Editing a minibinder against a PilZ domain-containing protein

The target was a PilZ domain-containing protein from Bacillales, possibly a single domain of it.

Target sequence: MLYKRTEYFRYTFGEPLEAEFRIFKAEGQSNPGECKMLDLSPGGAKLYSTYDIPVGQRDVRLSLKFTVYNYPLDIYGKVLWKKPFNQGHMYGFEFEEDRKLGELIIGELKLRRRAEADAER

Starting minibinder sequence: SIEGLSDEDKKEVEDLMDQFKAQLEEVPPENVEAFAADVVNFFDQLFPPELGEYFLLLFNEEMKEYRARQ

The predicted pose of the binder on its target:
């Protein structure tokens, strides 16, 4: 039986990562919206967007599309909370469970950090 | 080995240790041991062995200090 984790280490980007979301509701899906990813873990991400994204609504599912280094990721999930910030909101985004997702994210972060270290030489 | 690490390698580990330290202060005490285990697993996958050794050195020192101030 798998145990549940309540806290994950969150990797904070030096520069926020560009990302794109879509909202899926019973009446259809939204056009894509822009957001910035401030941190990332195997279980979720912190986002900023000027779009107003619903929190806690039934039958609302999001997808989040981003590339950490080279492998494009397109992950379903939901917004757990939002908080006003500047001209938009900060959002806590939780990924749907996927056993391989954590390995992919950590692998991409490893490659990204290597590239950043090489560029700073 | 740790002695073979460049200053750049040490800084890479130390930057991530700073993120860990900041997050550790936000974790409810009842969740700290599970969080710490997840951190070790995350960084064991992230780092090659020699950087992983340096990380574990710093990590173990921080956890000792954290537990002492609780």
């Amino acid at each position: 039986m798998l145990y549940k984790r309540t806290e994950y280490f969150r990797y904070t980007f030096g520069e926020p990562l560009e990302a794109e979301f879509r909202i899926f509701k019973a009446e259809g899906q939204s056009n894509p919206g822009e957001c910035k990813m401030l941190d990332l873990s195997p279980g979720g991400a912190k986002l900023y967007s000027t779009y107003d994204i619903p929190v806690g609504q039934r039958d609302v599912r999001l997808s989040l599309k981003f590339t950490v280094y080279n492998y494009p990721l397109d992950i379903y999930g939901k917004v757990l909370w939002k908080k006003p910030f500047n001209q938009g909101h900060m959002y806590g985004f939780e990924f749907e469970e996927d056993r391989k997702l954590g390995e992919l994210i950590i692998g991409e972060l490893k490659l990204r950090r290597r590239a950043e270290a090489d560029a700073e030489r | 080995s740790i002695e073979g690490l460049s200053d750049e390698d040490k800084k890479e580990v130390e930057d991530l240790m700073d993120q860990f330290k900041a997050q550790l202060e936000e974790v409810p005490p009842e969740n700290v041991e599970a969080f710490a285990a997840d951190v070790v697993n995350f960084f064991d996958q992230l780092f090659p062995p020699e950087l992983g050794e340096y990380f574990l050195l710093l990590f173990n020192e921080e956890m000792k200090e954290y537990r002492a101030r609780q």

All structures and effects described here came from computation, and none was measured in an experiment.

Trial 1. L46V shortened a leucine in the binder's second helix that had rested against the target's Ile106, Leu109 and Lys110. Predicted affinity rose sharply, and this variant became the template, the design on which further edits were made. Val46 touched the target's Leu109 and Arg113. Elsewhere in the binder, Leu16 moved from target Tyr11 to Phe9, Phe42 gained target Tyr11, Pro48 reached target Arg113, and Phe43 left target Phe9. The smaller, still hydrophobic side chain may have let the neighboring residues settle more favorably against the target.

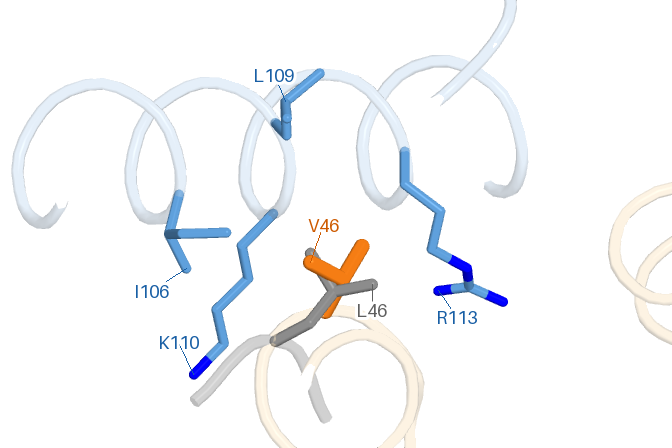
L46V is shown with the old side chain in gray, the new one in orange, and target Ile106, Leu109, Lys110 and Arg113 in blue. In every panel, a dashed line is a polar contact in that particular model; only those that persist from model to model count as bonds in the text.

Trial 2. N31K/V39W/F42W changed the binder's second helix. Asn31 had hydrogen-bonded to target Thr6, Val39 had touched target Phe9, and Phe42 had lain against target Phe9, Tyr11, Ile106 and Leu109. Predicted affinity fell steeply, and the edits were dropped. The variant could not be placed reliably on the target. Two tryptophans may have crowded the space around target Phe9, although no single edit could be blamed.

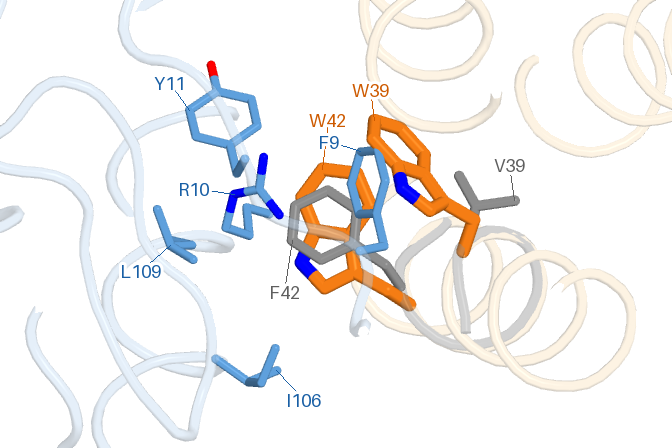
F42W and V39W are overlaid on the template's pose beside target Phe9, Arg10, Tyr11, Ile106 and Leu109.

Trial 3. Q19W/D38F/V39Y introduced three aromatic side chains. Gln19, in the binder's first helix, had touched target Phe9 and Thr12 and hydrogen-bonded to the latter's backbone. In the second helix, Asp38 had only grazed target Glu7, Tyr8 and Phe9, while Val39 had leaned on that same phenylalanine. The result was a large fall in predicted affinity, so the template stood. No dependable binding arrangement emerged, leaving added bulk and the loss of the glutamine's hydrogen bond as possible causes.

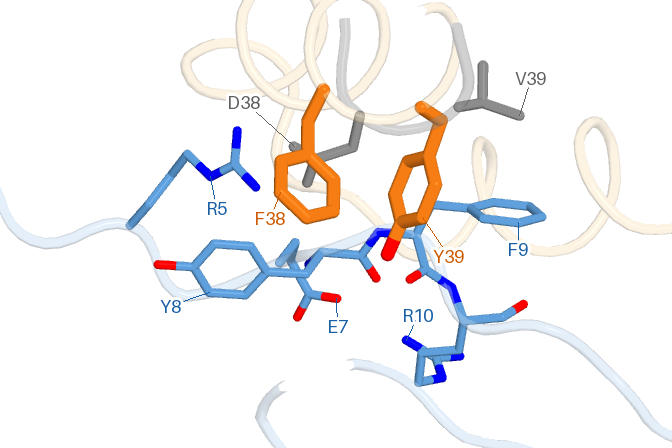
D38F and V39Y are superimposed on the template's pose near target Arg5, Glu7, Tyr8, Phe9 and Arg10.

Trial 4. A34D/A36I/Q45L altered the binder's second helix, where neither alanine had made lasting contact with the target and Gln45 had touched target Ile106. Predicted affinity fell far below the template's, and the variant was set aside. Its position on the target was uncertain, so contacts could not explain the loss. Aspartate and isoleucine both favor helices less than alanine does, which might have unsettled this one.

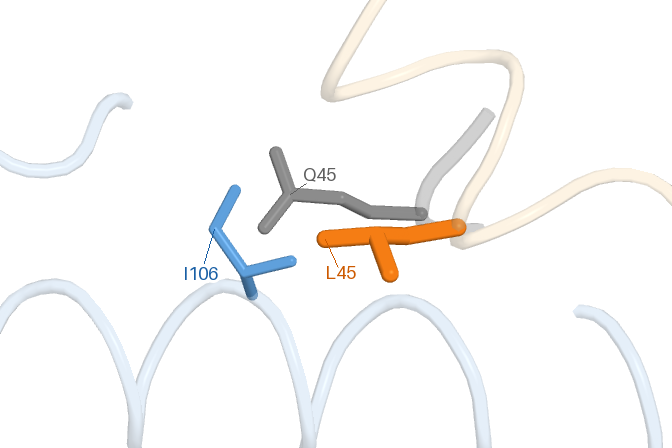
Q45L is shown next to target Ile106.

Trial 5. D38N/V39F/L51F spanned the binder's second and third helices. Asp38 had brushed target Glu7, Tyr8 and Phe9, Val39 had touched target Phe9, and Leu51 had scarcely reached target Arg113. Predicted affinity rose, and all three edits entered the template. Asn38 lay against target Tyr8 and hydrogen-bonded to the backbone of target Phe9, Phe39 met that same phenylalanine, and Phe51 rested on target Arg113. Binder Glu12 stopped packing against this arginine but kept its salt bridge, and binder Phe42 lost target Leu109. Aromatic rings suit both another ring and arginine's long, flat-ended side chain, which may explain the gain, though this trial did not separate the edits.

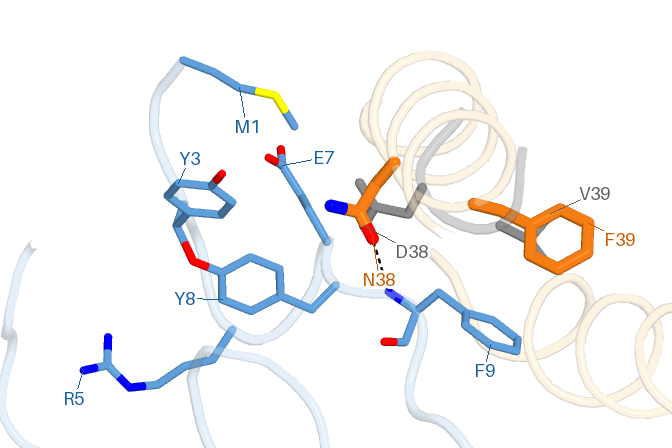
D38N and V39F appear with target Met1, Tyr3, Arg5, Glu7, Tyr8 and Phe9.

Trial 6. N38D restored the binder's original aspartate where Asn38 had touched target Tyr8 and bonded to the backbone of target Phe9. Predicted affinity was essentially unchanged, and the template kept asparagine. Aspartate made the same contacts, probably because either side chain can offer an oxygen to a backbone NH group. This suggested that the preceding gain had come mainly from V39F, L51F or both.

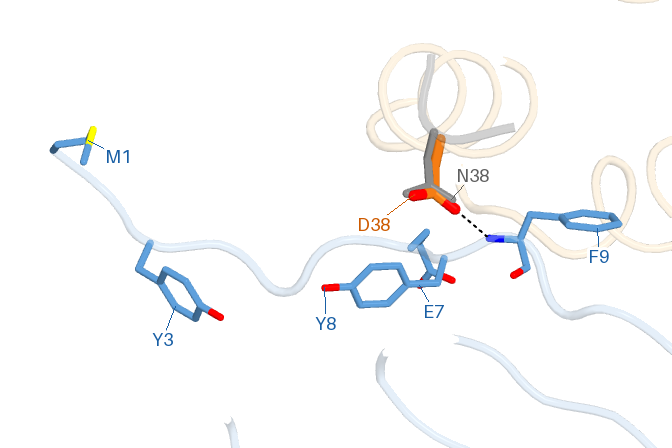
N38D is drawn among target Met1, Tyr3, Glu7, Tyr8 and Phe9.

Trial 7. Q23W/F39V/F42M replaced three binder residues that had all touched target Phe9. Gln23, in the first helix, had also contacted target Arg10 and hydrogen-bonded to its backbone, while Phe42 had reached target Tyr11 and Ile106. The combination brought a steep fall in predicted affinity and was discarded. The modelled complex was too uncertain to interpret. Removing two rings and a backbone hydrogen bond together may have loosened the hold on the target's loop.

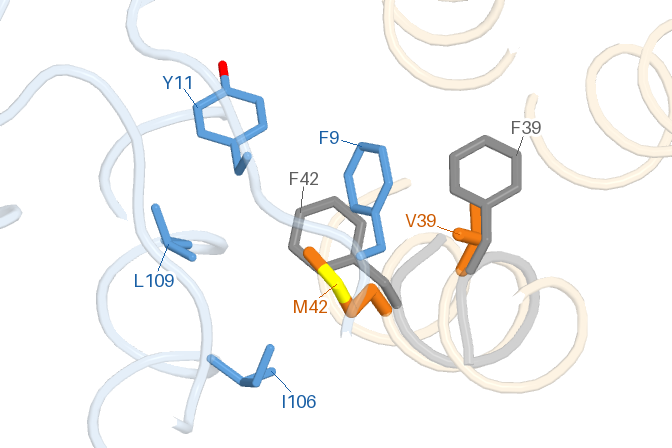
F42M and F39V are laid over the template's pose with target Phe9, Tyr11, Ile106 and Leu109.

Trial 8. E12Y put tyrosine in the binder's first helix, where Glu12 had formed a salt bridge with target Arg113. Predicted affinity fell sharply, so glutamate stayed. Tyr12 touched the target's Arg113, Ala117 and Glu120, and hydrogen-bonded to its Glu120 and the backbone of its Glu116. Binder Leu16 and Phe42 regained target Tyr11 and Leu109, respectively, while binder Asn31 lost target Glu7. The new contacts apparently could not replace the charge pairing, a reminder that a busier interface need not be a better one.

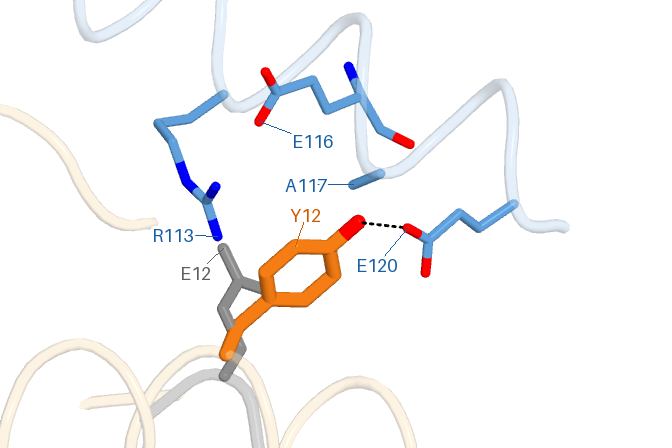
E12Y is shown with target Arg113, Glu116, Ala117 and Glu120.

Trial 9. N31D/Q45K/F51Y edited binder residues that had touched the target's Glu7, Ile106 and Arg113, respectively. Predicted affinity held about level, and the template was retained. Asp31 hydrogen-bonded to target Thr6, Lys45 still lay against target Ile106, and Tyr51 only skimmed target Arg113. Binder Phe42 also picked up target Leu109. Lysine's carbon chain could plausibly stand in for glutamine's, and either these positions were tolerant or their effects cancelled.

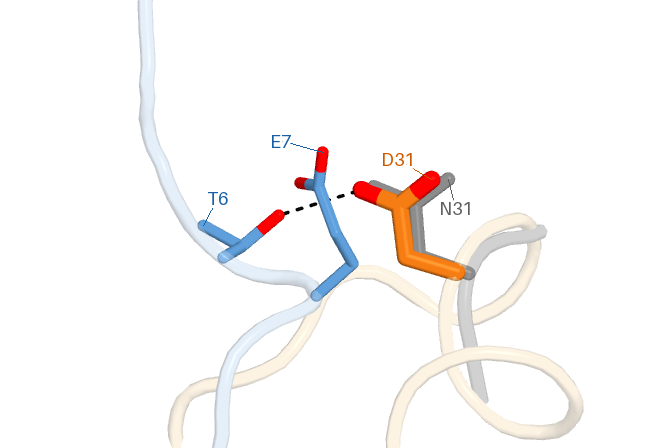
N31D appears beside target Thr6 and Glu7.

Trial 10. D15E lengthened an acidic side chain in the binder's first helix that had made no persistent contact with the target. There was no appreciable change in predicted affinity, and the edit was not adopted. Glu15 likewise found no steady partner, so keeping the same charge outside the contact surface probably altered little.

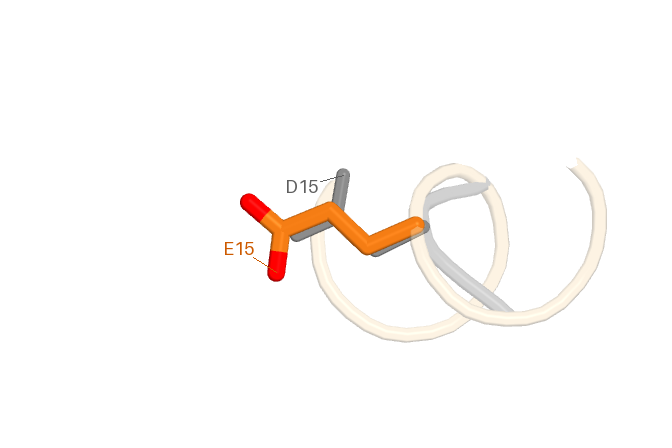
D15E is shown alone, with no target residue near enough to draw.

Trial 11. E12P/F39Y/F42Y changed the binder's Glu12, which had paired with target Arg113, and two phenylalanines that had touched target Phe9. Of these, Phe42 had also met target Tyr11 and Ile106. Predicted affinity fell heavily, and none of the edits was kept. No trustworthy placement was found. Proline removed the charge and could have distorted the first helix, while the added hydroxyls may have suited the nonpolar contacts poorly, but these effects could not be told apart.

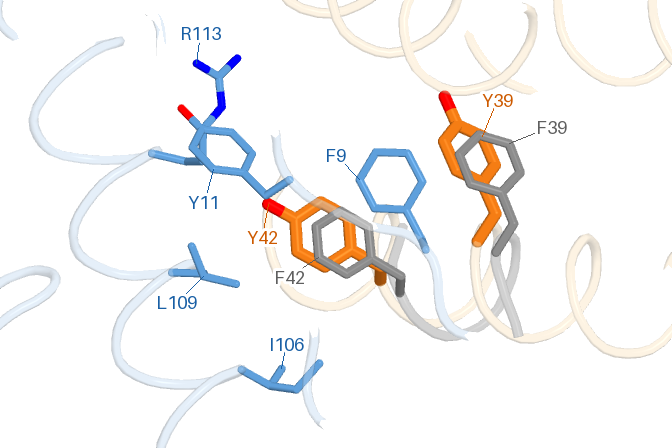
F42Y and F39Y are drawn with target Phe9, Tyr11, Ile106, Leu109 and Arg113.

Trial 12. F42V exchanged the ring in the binder's second helix that had touched target Phe9, Tyr11 and Ile106 for a small branched side chain. A large fall in predicted affinity followed, and the template kept Phe42. Val42 reached only target Phe9, and binder Phe51 came away from target Arg113. This single edit suggested that hydrophobicity alone was insufficient here, since valine seemed too short to span the target's loop and neighboring helix.

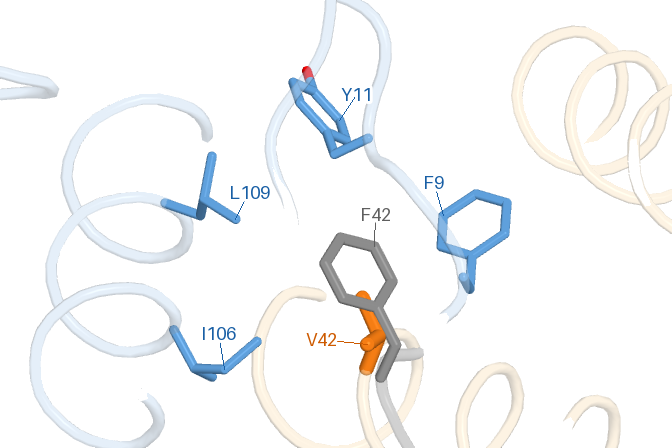
F42V is shown facing target Phe9, Tyr11, Ile106 and Leu109.

Trial 13. E12A/F20L/F35N affected the binder's first two helices. Glu12 had formed the salt bridge to target Arg113, Phe20 had grazed target Phe9, and Phe35 had lain across target Glu7, Tyr8 and Phe9. Predicted affinity fell by a wide margin, leaving the template in place. Ala12 hardly reached the arginine, Leu20 remained marginal, and Asn35 hydrogen-bonded to the backbone of target Thr6 and Tyr8. Binder Asn38 shifted its backbone bond from target Phe9 to Glu7, and binder Pro48 lost target Arg113, although binder Leu16 and Phe42 gained target Tyr11 and Leu109, respectively. The missing salt bridge was a plausible cause, as with E12Y, and losing the ring at position 35 may have added to it.

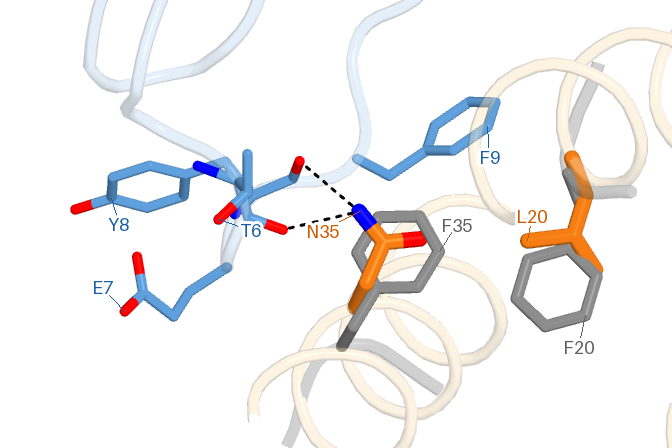
F35N and F20L appear alongside target Thr6, Glu7, Tyr8 and Phe9.

Trial 14. Q19W, on its own, replaced the binder glutamine that had touched target Phe9 and Thr12 and bonded to the threonine's backbone. Predicted affinity fell steeply, and Gln19 was retained. The variant had no well-defined position on the target. Tryptophan probably could not reproduce the slender amide's fit against the backbone, and this edit might also have contributed to the loss in trial 3.

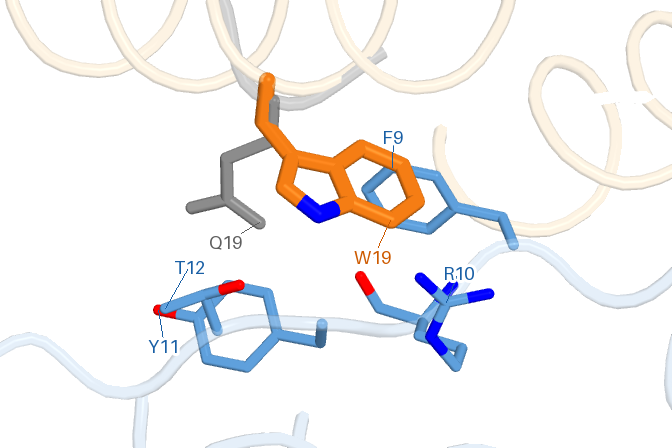
Q19W is overlaid on the template's pose near target Phe9, Arg10, Tyr11 and Thr12.

Trial 15. E26D shortened a glutamate in the binder's first helix that had made only glancing contact with target Arg10. Predicted affinity stayed much the same, and the template was left as it was. Asp26 had no lasting target contact, while binder Asn31 gained a hydrogen bond to target Glu7. The salt bridge between Glu26 and target Arg10 in the starting design had already faded in the template, so there was probably little to lose.

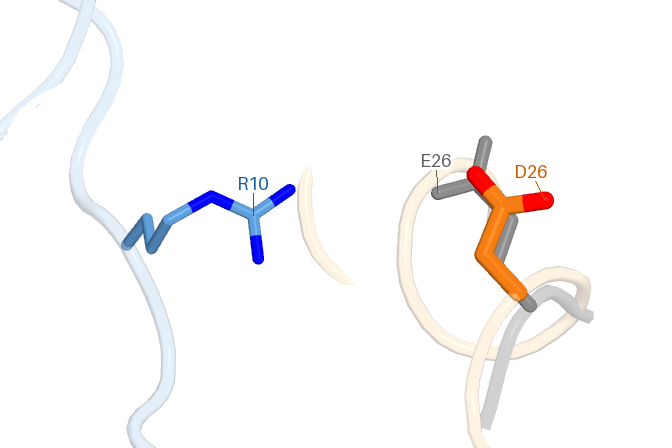
E26D is drawn with target Arg10.

Trial 16. F20W/F42H/V46L changed the binder's Phe20, which had brushed target Phe9, its Phe42, which had contacted target Phe9, Tyr11 and Ile106, and its Val46, which had touched target Leu109. The fall in predicted affinity was large, and the variant was dropped. Its contacts could not be assigned with confidence. Returning to leucine reversed the favorable first edit, and histidine may have been too polar for its surroundings, though neither effect was isolated here.

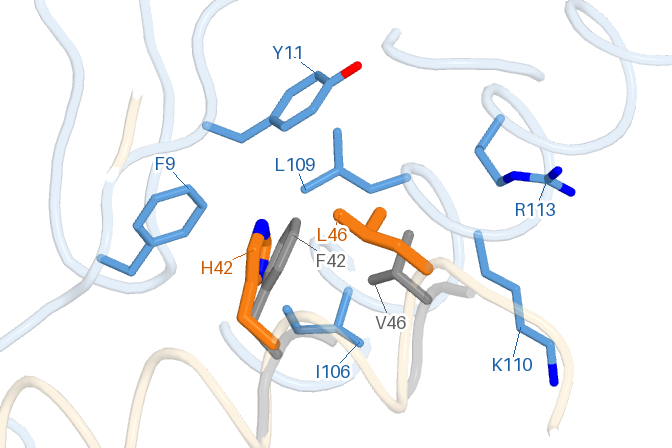
F42H and V46L are superimposed on the template's pose with target Phe9, Tyr11, Ile106, Leu109, Lys110 and Arg113.

Trial 17. F20S/F42I/V46A made three binder side chains smaller. Phe20 had sat at the fringe of target Phe9, Phe42 had linked target Phe9 and Tyr11 with Ile106, and Val46 had met target Leu109. Predicted affinity fell greatly, so the template again stood. No reliable complex was obtained. Removing so much nonpolar volume could have left gaps at the interface or within the binder itself.

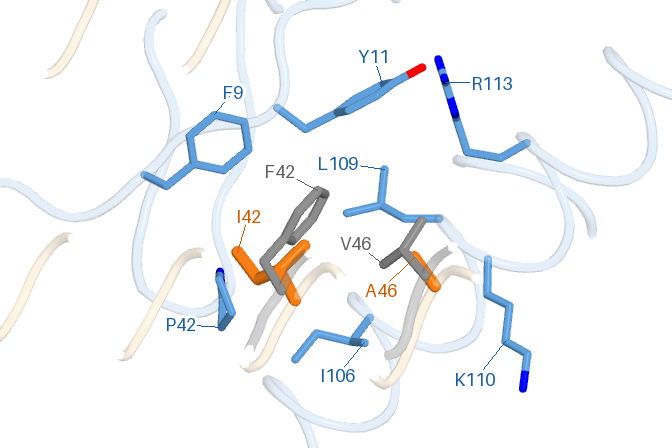
F42I and V46A are shown among target Phe9, Tyr11, Pro42, Ile106, Leu109, Lys110 and Arg113.

Trial 18. F20W/F42P/F47M replaced three binder phenylalanines. Phe20 had lightly touched target Phe9, Phe42 had rested on target Phe9, Tyr11 and Ile106, and Phe47, in the loop after the second helix, had contacted target Arg113. Predicted affinity fell sharply, and the edits were not carried forward. The binding arrangement was unresolved. Proline both removed the ring at position 42 and probably disrupted its helix, although the other edits may have contributed.

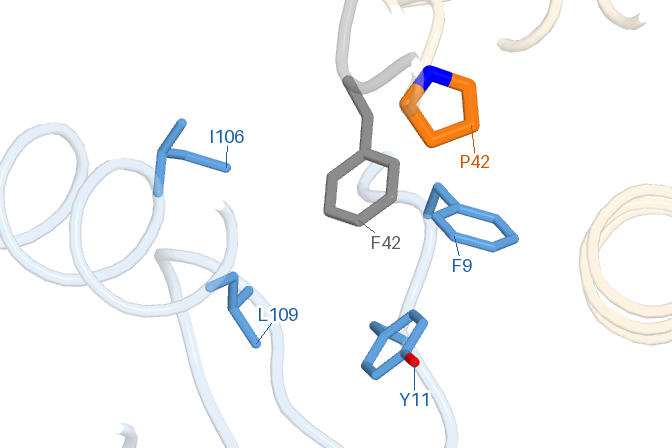
F42P is laid onto the template's pose beside target Phe9, Tyr11, Ile106 and Leu109.

The best design overall was the template from trial 5, which carried D38N/V39F/L46V/L51F. Its predicted affinity was far above that of the starting design, and its interface was modelled with confidence.

Final sequence: SIEGLSDEDKKEVEDLMDQFKAQLEEVPPENVEAFAANFVNFFDQVFPPEFGEYFLLLFNEEMKEYRARQ

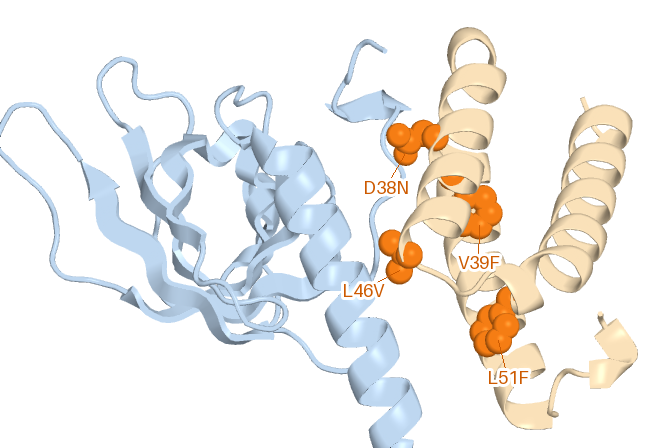
The whole final complex is shown with the target in pale blue, the binder in pale orange, and the side chains changed by D38N/V39F/L46V/L51F as orange spheres.

Taken together, the predictions favored a binder that surrounded target Phe9 with nonpolar side chains, using Leu16 and phenylalanines at positions 35, 39 and 42. The evidence was clearest for binder Phe42, which joined the target's loop to its helix: valine alone did far worse there, as did every combination that replaced the phenylalanine. At binder position 46, beside target Leu109, compact valine was strongly preferred to leucine.

Among polar contacts, the predictions favored side chains able to hydrogen-bond to the backbone of the target's loop. These were the binder's Gln19, either asparagine or aspartate at 38, and Gln23, although the last was never changed alone. Target Arg113 was best served by a negative charge from binder Glu12, with binder Phe47, Pro48 and Phe51 packed around the arginine. Binder positions 15 and 26 accepted conservative changes, and 31, 45 and 51 tolerated one joint substitution. The predictions argued against giving up the salt bridge at position 12, placing tryptophan at 19, shrinking 42, or adding several very bulky rings around target Phe9 at once.